# Designing a minibinder against a bacterial FeMo cofactor biosynthesis domain

This site asks a small protein to cover exposed hydrophobic side chains while accommodating the charges and backbone groups scattered among them. Burying the former is favorable, but a polar group stripped of water needs a new partner. The target is a bacterial dinitrogenase iron-molybdenum cofactor biosynthesis domain-containing protein, and the binder is a 65-residue design with a proline-rich opening loop and two helices at the interface. The structures and binding effects described here may be plausible, but all are computed rather than measured.

Target sequence: MKIGLLCDALGYKLMGAENAGHVKIYTIEDGALHEEEVKRIGDTGKLDVLIGKTMSESVVNSVDADIYLLSGADWVIKALEGYVMGTENMKKYRR

Starting binder: SPPPPPPLFESDEEIERYFRRLLAAAGIRDPDEIRRKMRNGFKIYEIKRREVEAMRREAAAAAAQ

The predicted pose of the binder on its target:
């Protein structure tokens, strides 16, 4: 499973679609979290999940993923924690 | 300017306590689920440590200019 998070160029700050140029990518294989890298939104390939503070039609059309919103988190790593641990209420974006 | 990086825990015991409290607050009580999530909690913490240390280095470099 590949998880992408909308972010700044360094992959630290969680961002909304209007400000994000990049996506931080993590994988879960056999229940274990692995791999991370930052890519431009257009270069992500297939993602299973995308998380951002906000979303736009342009970003929705550029990825084929389940999309979640988390407007209250400032950091990518906190959003990742909330998703992986199942400890955050995230709003699913309807396509 | 960006917000300050989050503080880091000093021991595995503090890390475990944090994640156990987080899971309990979310209503996650199944022992096997807790075990699996705890493993990922330590992996998430490892990533967080690396990122916070990188943020600290960038802040120190900026302050030295």
């Amino acid at each position: 499973m590949k998880i992408g998070l909308l972010c700044d160029a360094l992959g630290y700050k969680l961002m909304g679609a209007e400000n994000a140029g990049h996506v931080k990518i993590y994988t879960i294989e056999d229940g274990a979290l692995h791999e991370e890298e930052v890519k431009r939104i257009g270069d992500t390939g297939k993602l299973d999940v995308l998380i951002g503070k906000t979303m736009s039609e342009s970003v929705v059309n550029s990825v084929d993923a389940d999309i979640y919103l988390l407007s209250g988190a400032d950091w990518v790593i906190k959003a990742l924690e909330g998703y992986v641990m199942g400890t955050e209420n995230m709003k699913k974006y309807r396509r | 300017s960006p917000p300050p990086p989050p503080p880091l825990f000093e021991s595995d015991e503090e890390i475990e306590r944090y994640f156990r409290r987080l899971l309990a607050a979310a209503g996650i009580r199944d022992p096997d689920e807790i075990r699996r999530k705890m493993r990922n909690g330590f992996k998430i913490y490892e990533i967080k440590r690396r990122e916070v240390e990188a943020m600290r280095r960038e802040a120190a470099a900026a302050a030295a200019q």

At the outset, the binder's first helix lies against Lys78, Glu81, Met85 and Thr87 of the target. Its second helix runs from the target's Val84 and Met85, past Ile77 and the strand residues Leu33 and Tyr26, to Tyr12 and Trp75. Each step makes replacements in the current lead, the best design so far, and is compared with it.

## 1. P5L and M55I

With P5L in the binder's loop and M55I in its second helix, predicted affinity is higher. Pro5 has no persistent contact, whereas Leu5 rests against the target's Trp75, and the backbone of binder Pro4 gains a hydrogen bond to that tryptophan. Ile55 keeps the methionine's contacts with target Tyr12 and Trp75. Fuller coverage of the indole is a plausible explanation, though neither replacement can be credited separately. Both are carried forward.

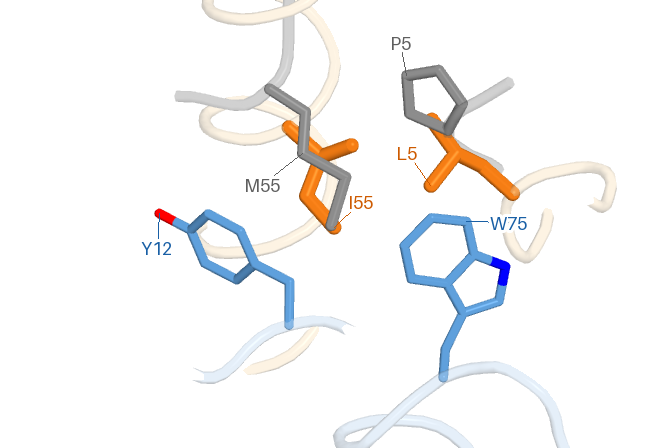
P5L and M55I beside target Tyr12 and Trp75, with old side chains gray, new ones orange and target residues blue. Each close-up shows one of several predicted models, with close polar atoms joined by dashes; the text follows the consensus of the predictions, so the two can differ.

## 2. K37R

K37R, in the second helix, leaves predicted affinity about the same. Lys37 lies against the target's Met85 and hydrogen-bonds to the backbone of Val84 and Met85, where a target helix ends. Arginine keeps the Met85 interactions but not the bond to Val84. Either long, cationic side chain seems able to serve here, and the lead retains lysine.

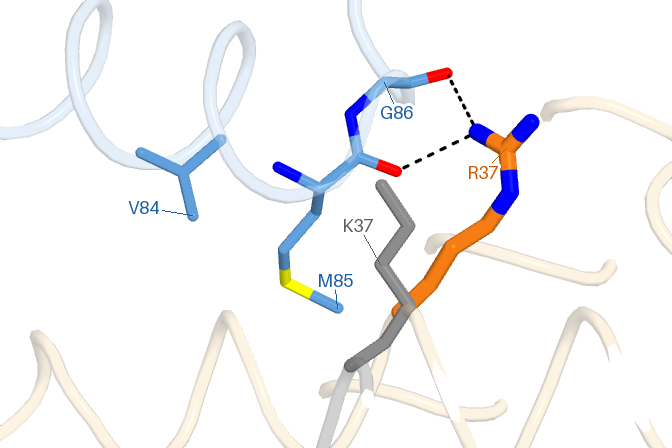
K37R near target Val84, Met85 and Gly86.

## 3. Y18R

Y18R, in the first helix, is expected to reduce affinity sharply. Tyr18 hydrogen-bonds to the target's Lys78 and Glu81 and also leans on Glu81. Arginine forms a salt bridge with the glutamate but brings positive charge close to Lys78, and binder Lys48 loses its own bridge to Glu81. A neutral hydroxyl, able to both donate and accept, probably suits these opposite charges better. Tyrosine stays.

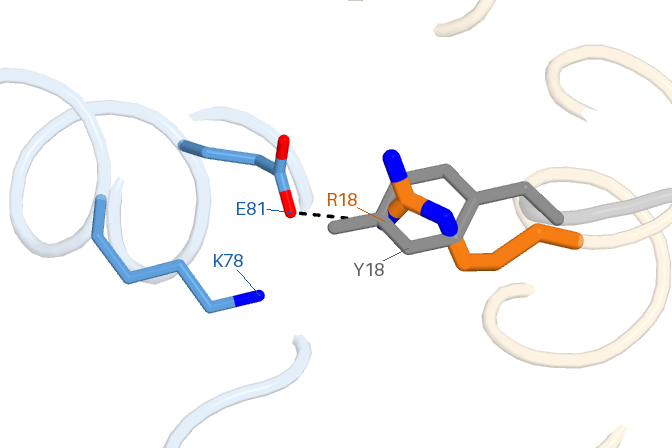
Y18R beside target Lys78 and Glu81.

## 4. K37E

Predicted affinity is much lower with K37E. The variant has no reliably modelled binding arrangement, so its contacts cannot be interpreted. Chemically, a carboxylate cannot replace lysine as a donor to the target backbone at Val84 and Met85, and it may be repelled by the carbonyl oxygens there. The lead is unchanged.

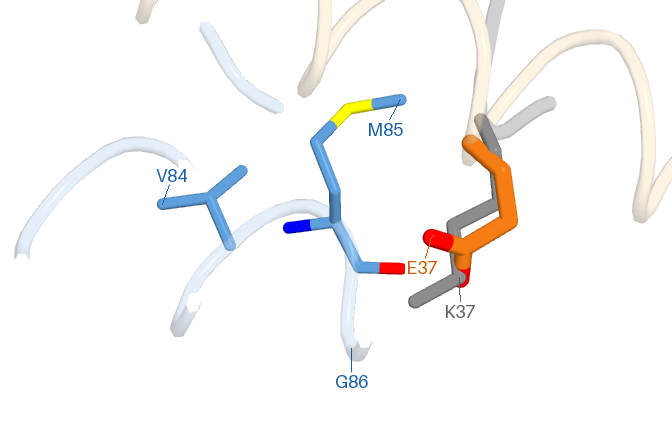
K37E laid onto the earlier design's pose, near target Val84, Met85 and Gly86.

## 5. R50N

Shortening the second helix's Arg50 through R50N is expected to hurt considerably. Arginine makes a salt bridge with the target's Glu36, while asparagine finds no lasting partner. The position appears to need reach, positive charge or both, and Arg50 is kept.

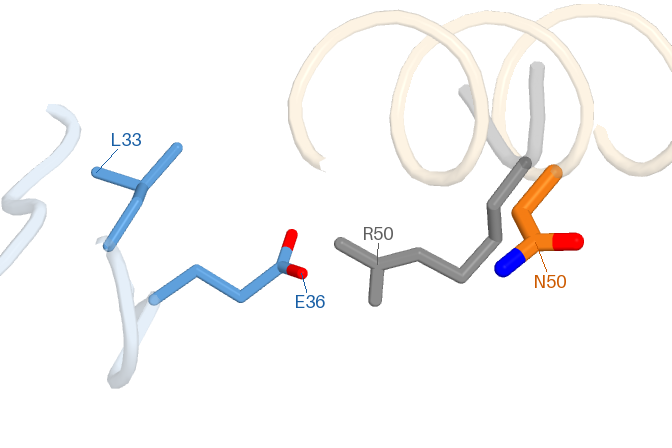
R50N with target Leu33 and Glu36.

## 6. Y18E

Y18E gives lower predicted affinity. Glutamate might in principle pair with the target's Lys78, but it settles into no contact, and the tyrosine's interactions with Lys78 and Glu81 disappear. Binder Phe19 also loses touch with Glu81. Taken with step 3, this suggests that neither charge substitutes for a neutral ring with a hydroxyl, and Tyr18 remains.

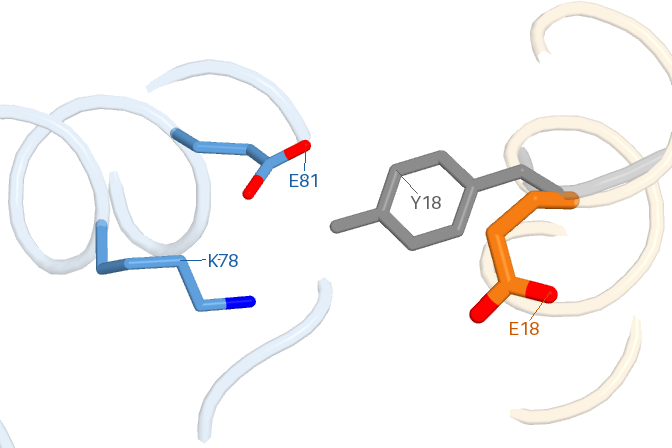
Y18E beside target Lys78 and Glu81.

## 7. K48R

K48R, in the second helix, is expected to enhance affinity. Like lysine, arginine lies against the target's Ile77 and forms a salt bridge with Glu81. It also approaches the like-charged Lys78, against which binder Pro6 now rests. The broad guanidinium may engage Glu81 more favorably, or the added loop contact may matter, but the contacts do not settle this. Arg48 joins the lead.

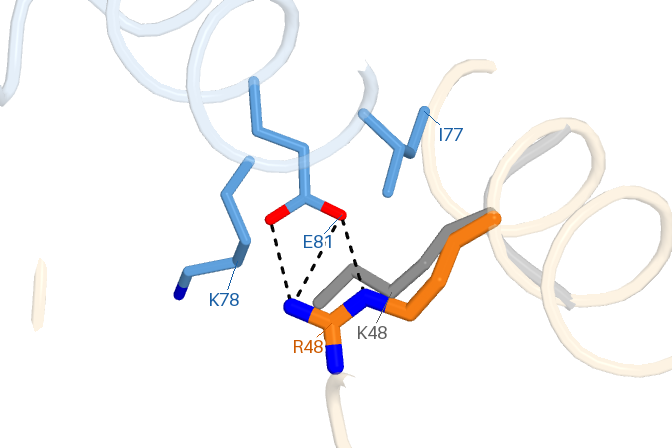
K48R among target Ile77, Lys78 and Glu81.

## 8. P4K

Predicted affinity is essentially unchanged by P4K in the opening loop. Position 4 hydrogen-bonds to the target's Trp75 through its backbone, which lysine does just as proline does. That probably explains why the exchange matters so little. The lead keeps proline.

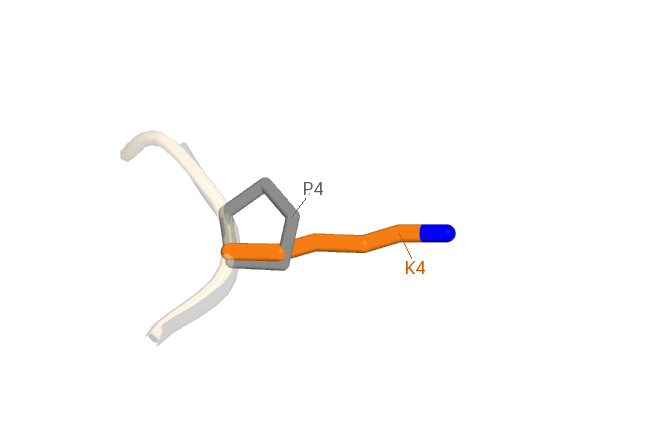
P4K, with no target residue close enough to be drawn.

## 9. K37V

K37V is expected to reduce affinity. Valine still touches the target's Met85, but its side chain cannot make lysine's hydrogen bond to the backbone. The first helix also loosens: Tyr18 loses its hydrogen bonds to target Lys78 and Glu81, and Leu23 leaves Met85. Lys37, which is retained, may therefore help seat the neighboring helix as well.

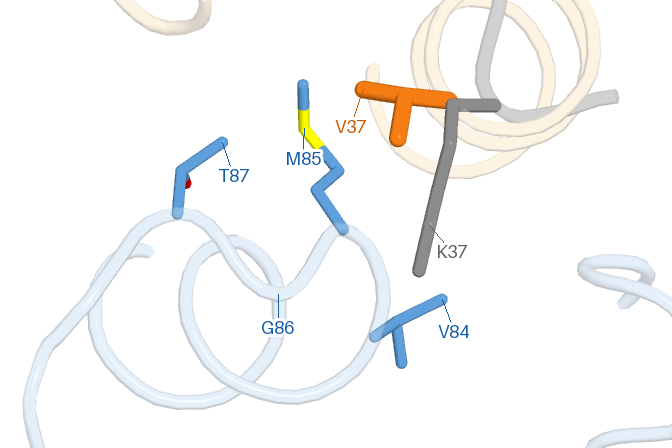
K37V near target Val84, Met85, Gly86 and Thr87.

## 10. P4W and N40S

Combining P4W in the loop with N40S in the second helix makes predicted affinity far lower. Trp4 lies against the target's Asp74 and Trp75, but the backbone hydrogen bond to Trp75 is gone, and binder Pro3 loses contact with those same residues. Where Asn40 rests on target Gly31, the smaller serine only grazes its surroundings. A displaced loop or poorer filling at position 40 could be responsible, and neither replacement is adopted.

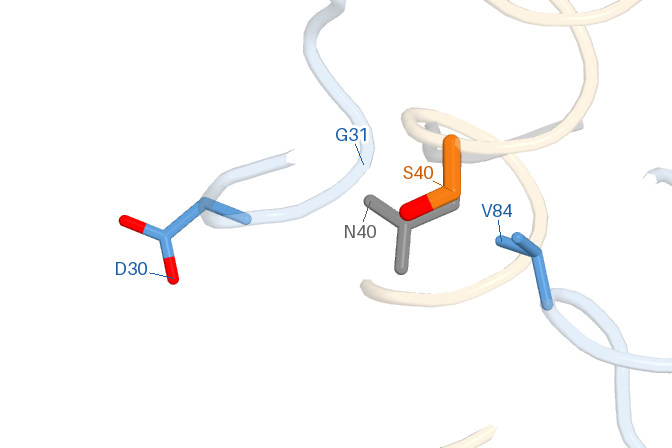
N40S near target Asp30, Gly31 and Val84.

## 11. P6I and K43R

The pairing of P6I in the loop and K43R in the second helix is expected to hurt. Ile6 touches the target's Trp75 and Lys78 as proline does. Arg43, like lysine, hydrogen-bonds to the backbone of target Asp30 and lies against Gly31 and Ala32. These unchanged contacts do not explain the loss, and the lead takes neither replacement.

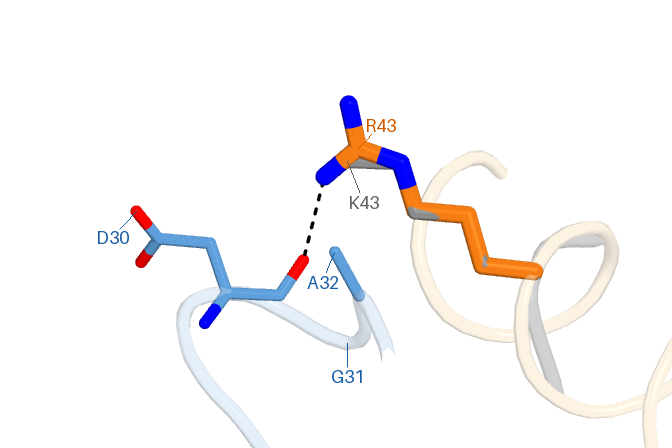
K43R beside target Asp30, Gly31 and Ala32.

## 12. F19M

F19M, in the first helix, has little effect on predicted affinity. Both side chains sit against the target's Met85, and binder Ile44 picks up a contact with target Leu80 in the variant. Hydrophobic bulk seems sufficient here, with no evident need for a ring. Phe19 stays.

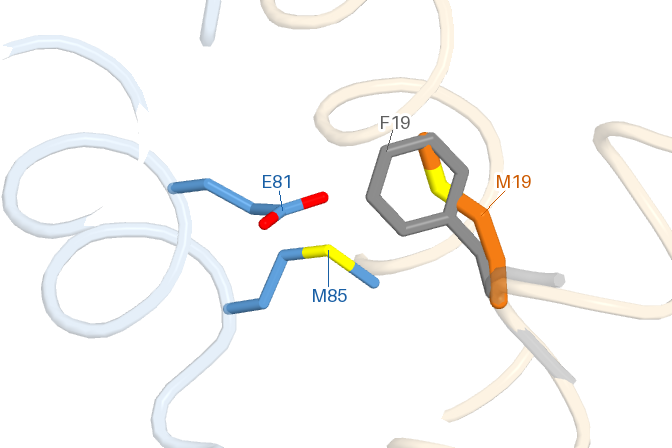
F19M beside target Glu81 and Met85.

## 13. K37W

With K37W, predicted affinity is much lower. Tryptophan keeps contact with the target's Met85 but makes no hydrogen bond to its backbone. As with valine, binder Leu23 leaves Met85 and Tyr18 loses its bond to Glu81, and new contacts farther along the second helix do not compensate. The variants at position 37 together point to a need for a flexible, positively charged donor, so lysine remains.

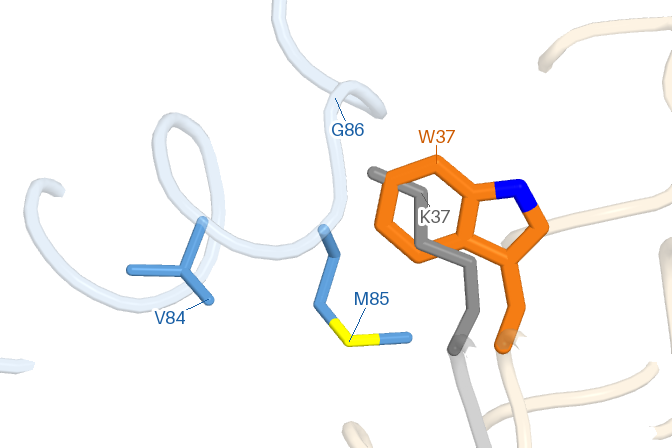
K37W near target Val84, Met85 and Gly86.

## 14. K43R and E51L

Together, K43R and E51L in the second helix are expected to reduce affinity. Arg43 shifts its hydrogen bond from the target backbone at Asp30 to Gly31. Leu51 keeps contact with target Tyr12 and reaches Ile77, but gives up the glutamate's salt bridge to Lys24 and hydrogen bond to Tyr26. Although a like-charge approach to target Glu36 is relieved, binder Arg50 loses its bridge to that residue. The lost polar interactions may outweigh the added packing, but the replacements cannot be separated, and both are dropped.

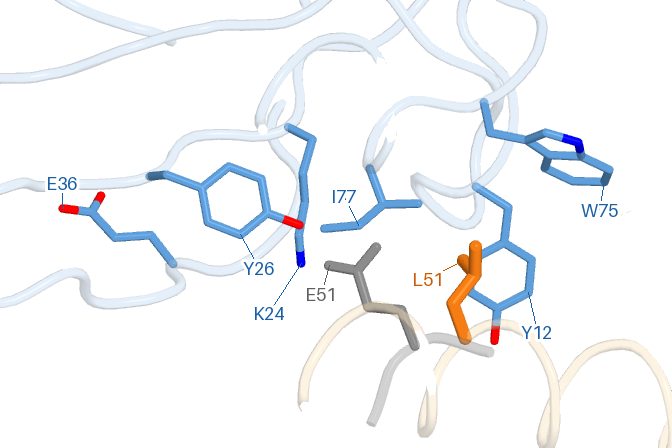
E51L among target Tyr12, Lys24, Tyr26, Glu36, Trp75 and Ile77.

## 15. N40Y

Predicted affinity is higher with N40Y. Asn40 touches only the target's Gly31, whereas tyrosine spans Ile28, Gly31 and Val84 and hydrogen-bonds to the Gly31 backbone. The ring plausibly fills the space between the target's strand and helix while its hydroxyl finds a partner. Nearby, binder Lys43 moves from target Asp30 and Gly31 to Leu33, Ile44 gains contact with Ile77, and Arg50 exchanges Glu36 for Glu35. Tyr40 is carried forward.

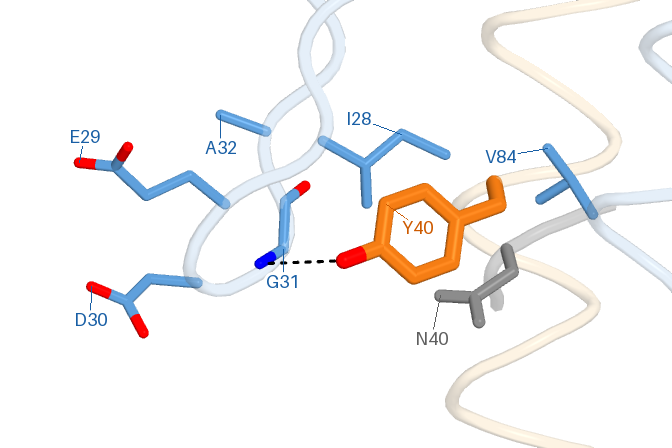
N40Y near target Ile28, Gly31 and Val84.

## 16. E58I

E58I, toward the end of the second helix, is expected neither to help nor to hurt appreciably. Glu58 has no regular partner, and isoleucine merely brushes the target's Leu10 and Tyr12. The position is probably too peripheral to bury much surface, and the lead keeps glutamate.

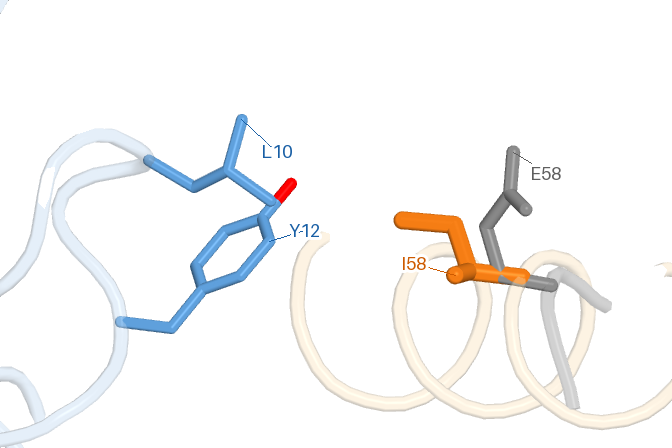
E58I near target Leu10 and Tyr12.

## 17. K43Q and E58I

K43Q combined with E58I leaves predicted affinity near that of the current lead. Gln43 preserves lysine's contact with the target's Leu33 and adds hydrogen bonds to the backbone of Gly31 and Leu33, while Ile58 again makes only glancing contact. Since E58I alone changes little, K43Q also appears roughly neutral, perhaps because its new bonds simply replace bonds to water. Neither is retained.

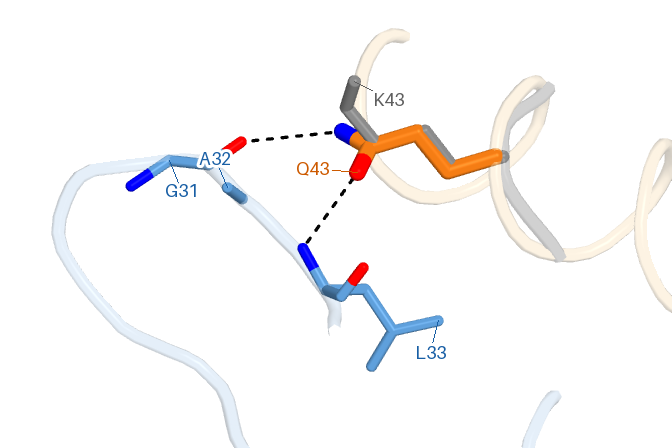
K43Q beside target Gly31, Ala32 and Leu33.

## 18. E51H

Predicted affinity holds about level with E51H. In the current lead, Glu51 lies against the target's Tyr12 and near the like-charged Glu35. Histidine keeps the Tyr12 contact and hydrogen-bonds to Glu35. This looks like better chemistry, and the contacts do not reveal why no clear gain follows. The lead keeps Glu51.

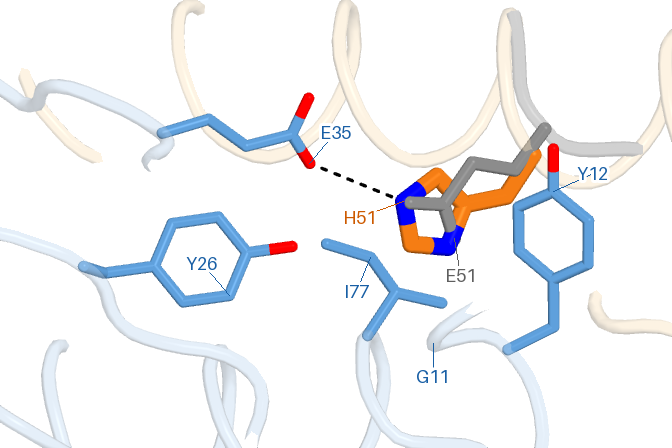
E51H with target Tyr12, Tyr26, Glu35 and Ile77.

## The resulting design

The best design overall is the lead from step 15, carrying P5L, N40Y, K48R and M55I. Its predicted affinity is much higher than that of the starting binder, and its interface is modelled with confidence.

Final binder: SPPPLPPLFESDEEIERYFRRLLAAAGIRDPDEIRRKMRYGFKIYEIRRREVEAIRREAAAAAAQ

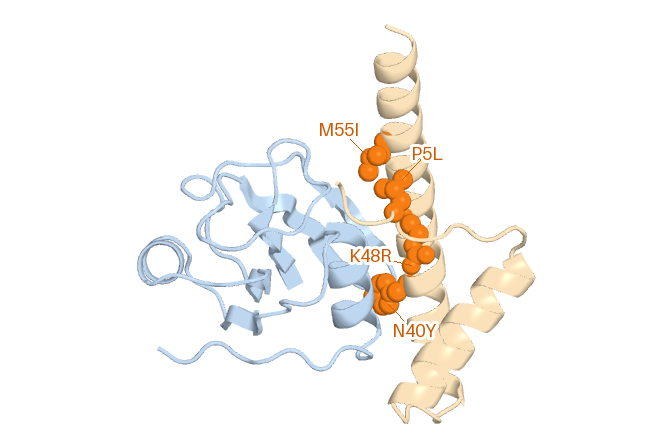
The whole final complex, with the target pale blue, the binder pale orange and side chains that differ from the start as orange spheres.

## What this target wants from a binder

The predictions favor hydrophobic coverage held in place by well-matched polar groups. Binder Phe19, Leu22, Leu23, Ile44 and Ile47 cover the target's helix from Ile77 to Met85 and its neighbors, although only position 19 is varied among them, and it accepts methionine. Leu5 and Ile55, favored as a pair, flank the target's Trp75, which also hydrogen-bonds to the binder's loop backbone.

Among the polar positions on the binder, the models prefer tyrosine at 18, facing target Lys78 and Glu81, and tyrosine at 40, reaching Ile28, Gly31 and Val84. They favor lysine or arginine at 37 for the target backbone around Met85, arginine at 48 for Glu81, and arginine at 50 for Glu35 or Glu36. There is more latitude for lysine at 4, glutamine at 43, histidine at 51 and isoleucine at 58, none of which brings a clear predicted gain.

The predictions argue against a charge at 18, an acidic or hydrophobic side chain at 37, and a short neutral one at 50. P4W with N40S, and K43R with either P6I or E51L, are disfavored as combinations. Throughout, an added salt bridge or hydrophobic contact is not expected to be enough when it costs an existing, well-placed polar interaction.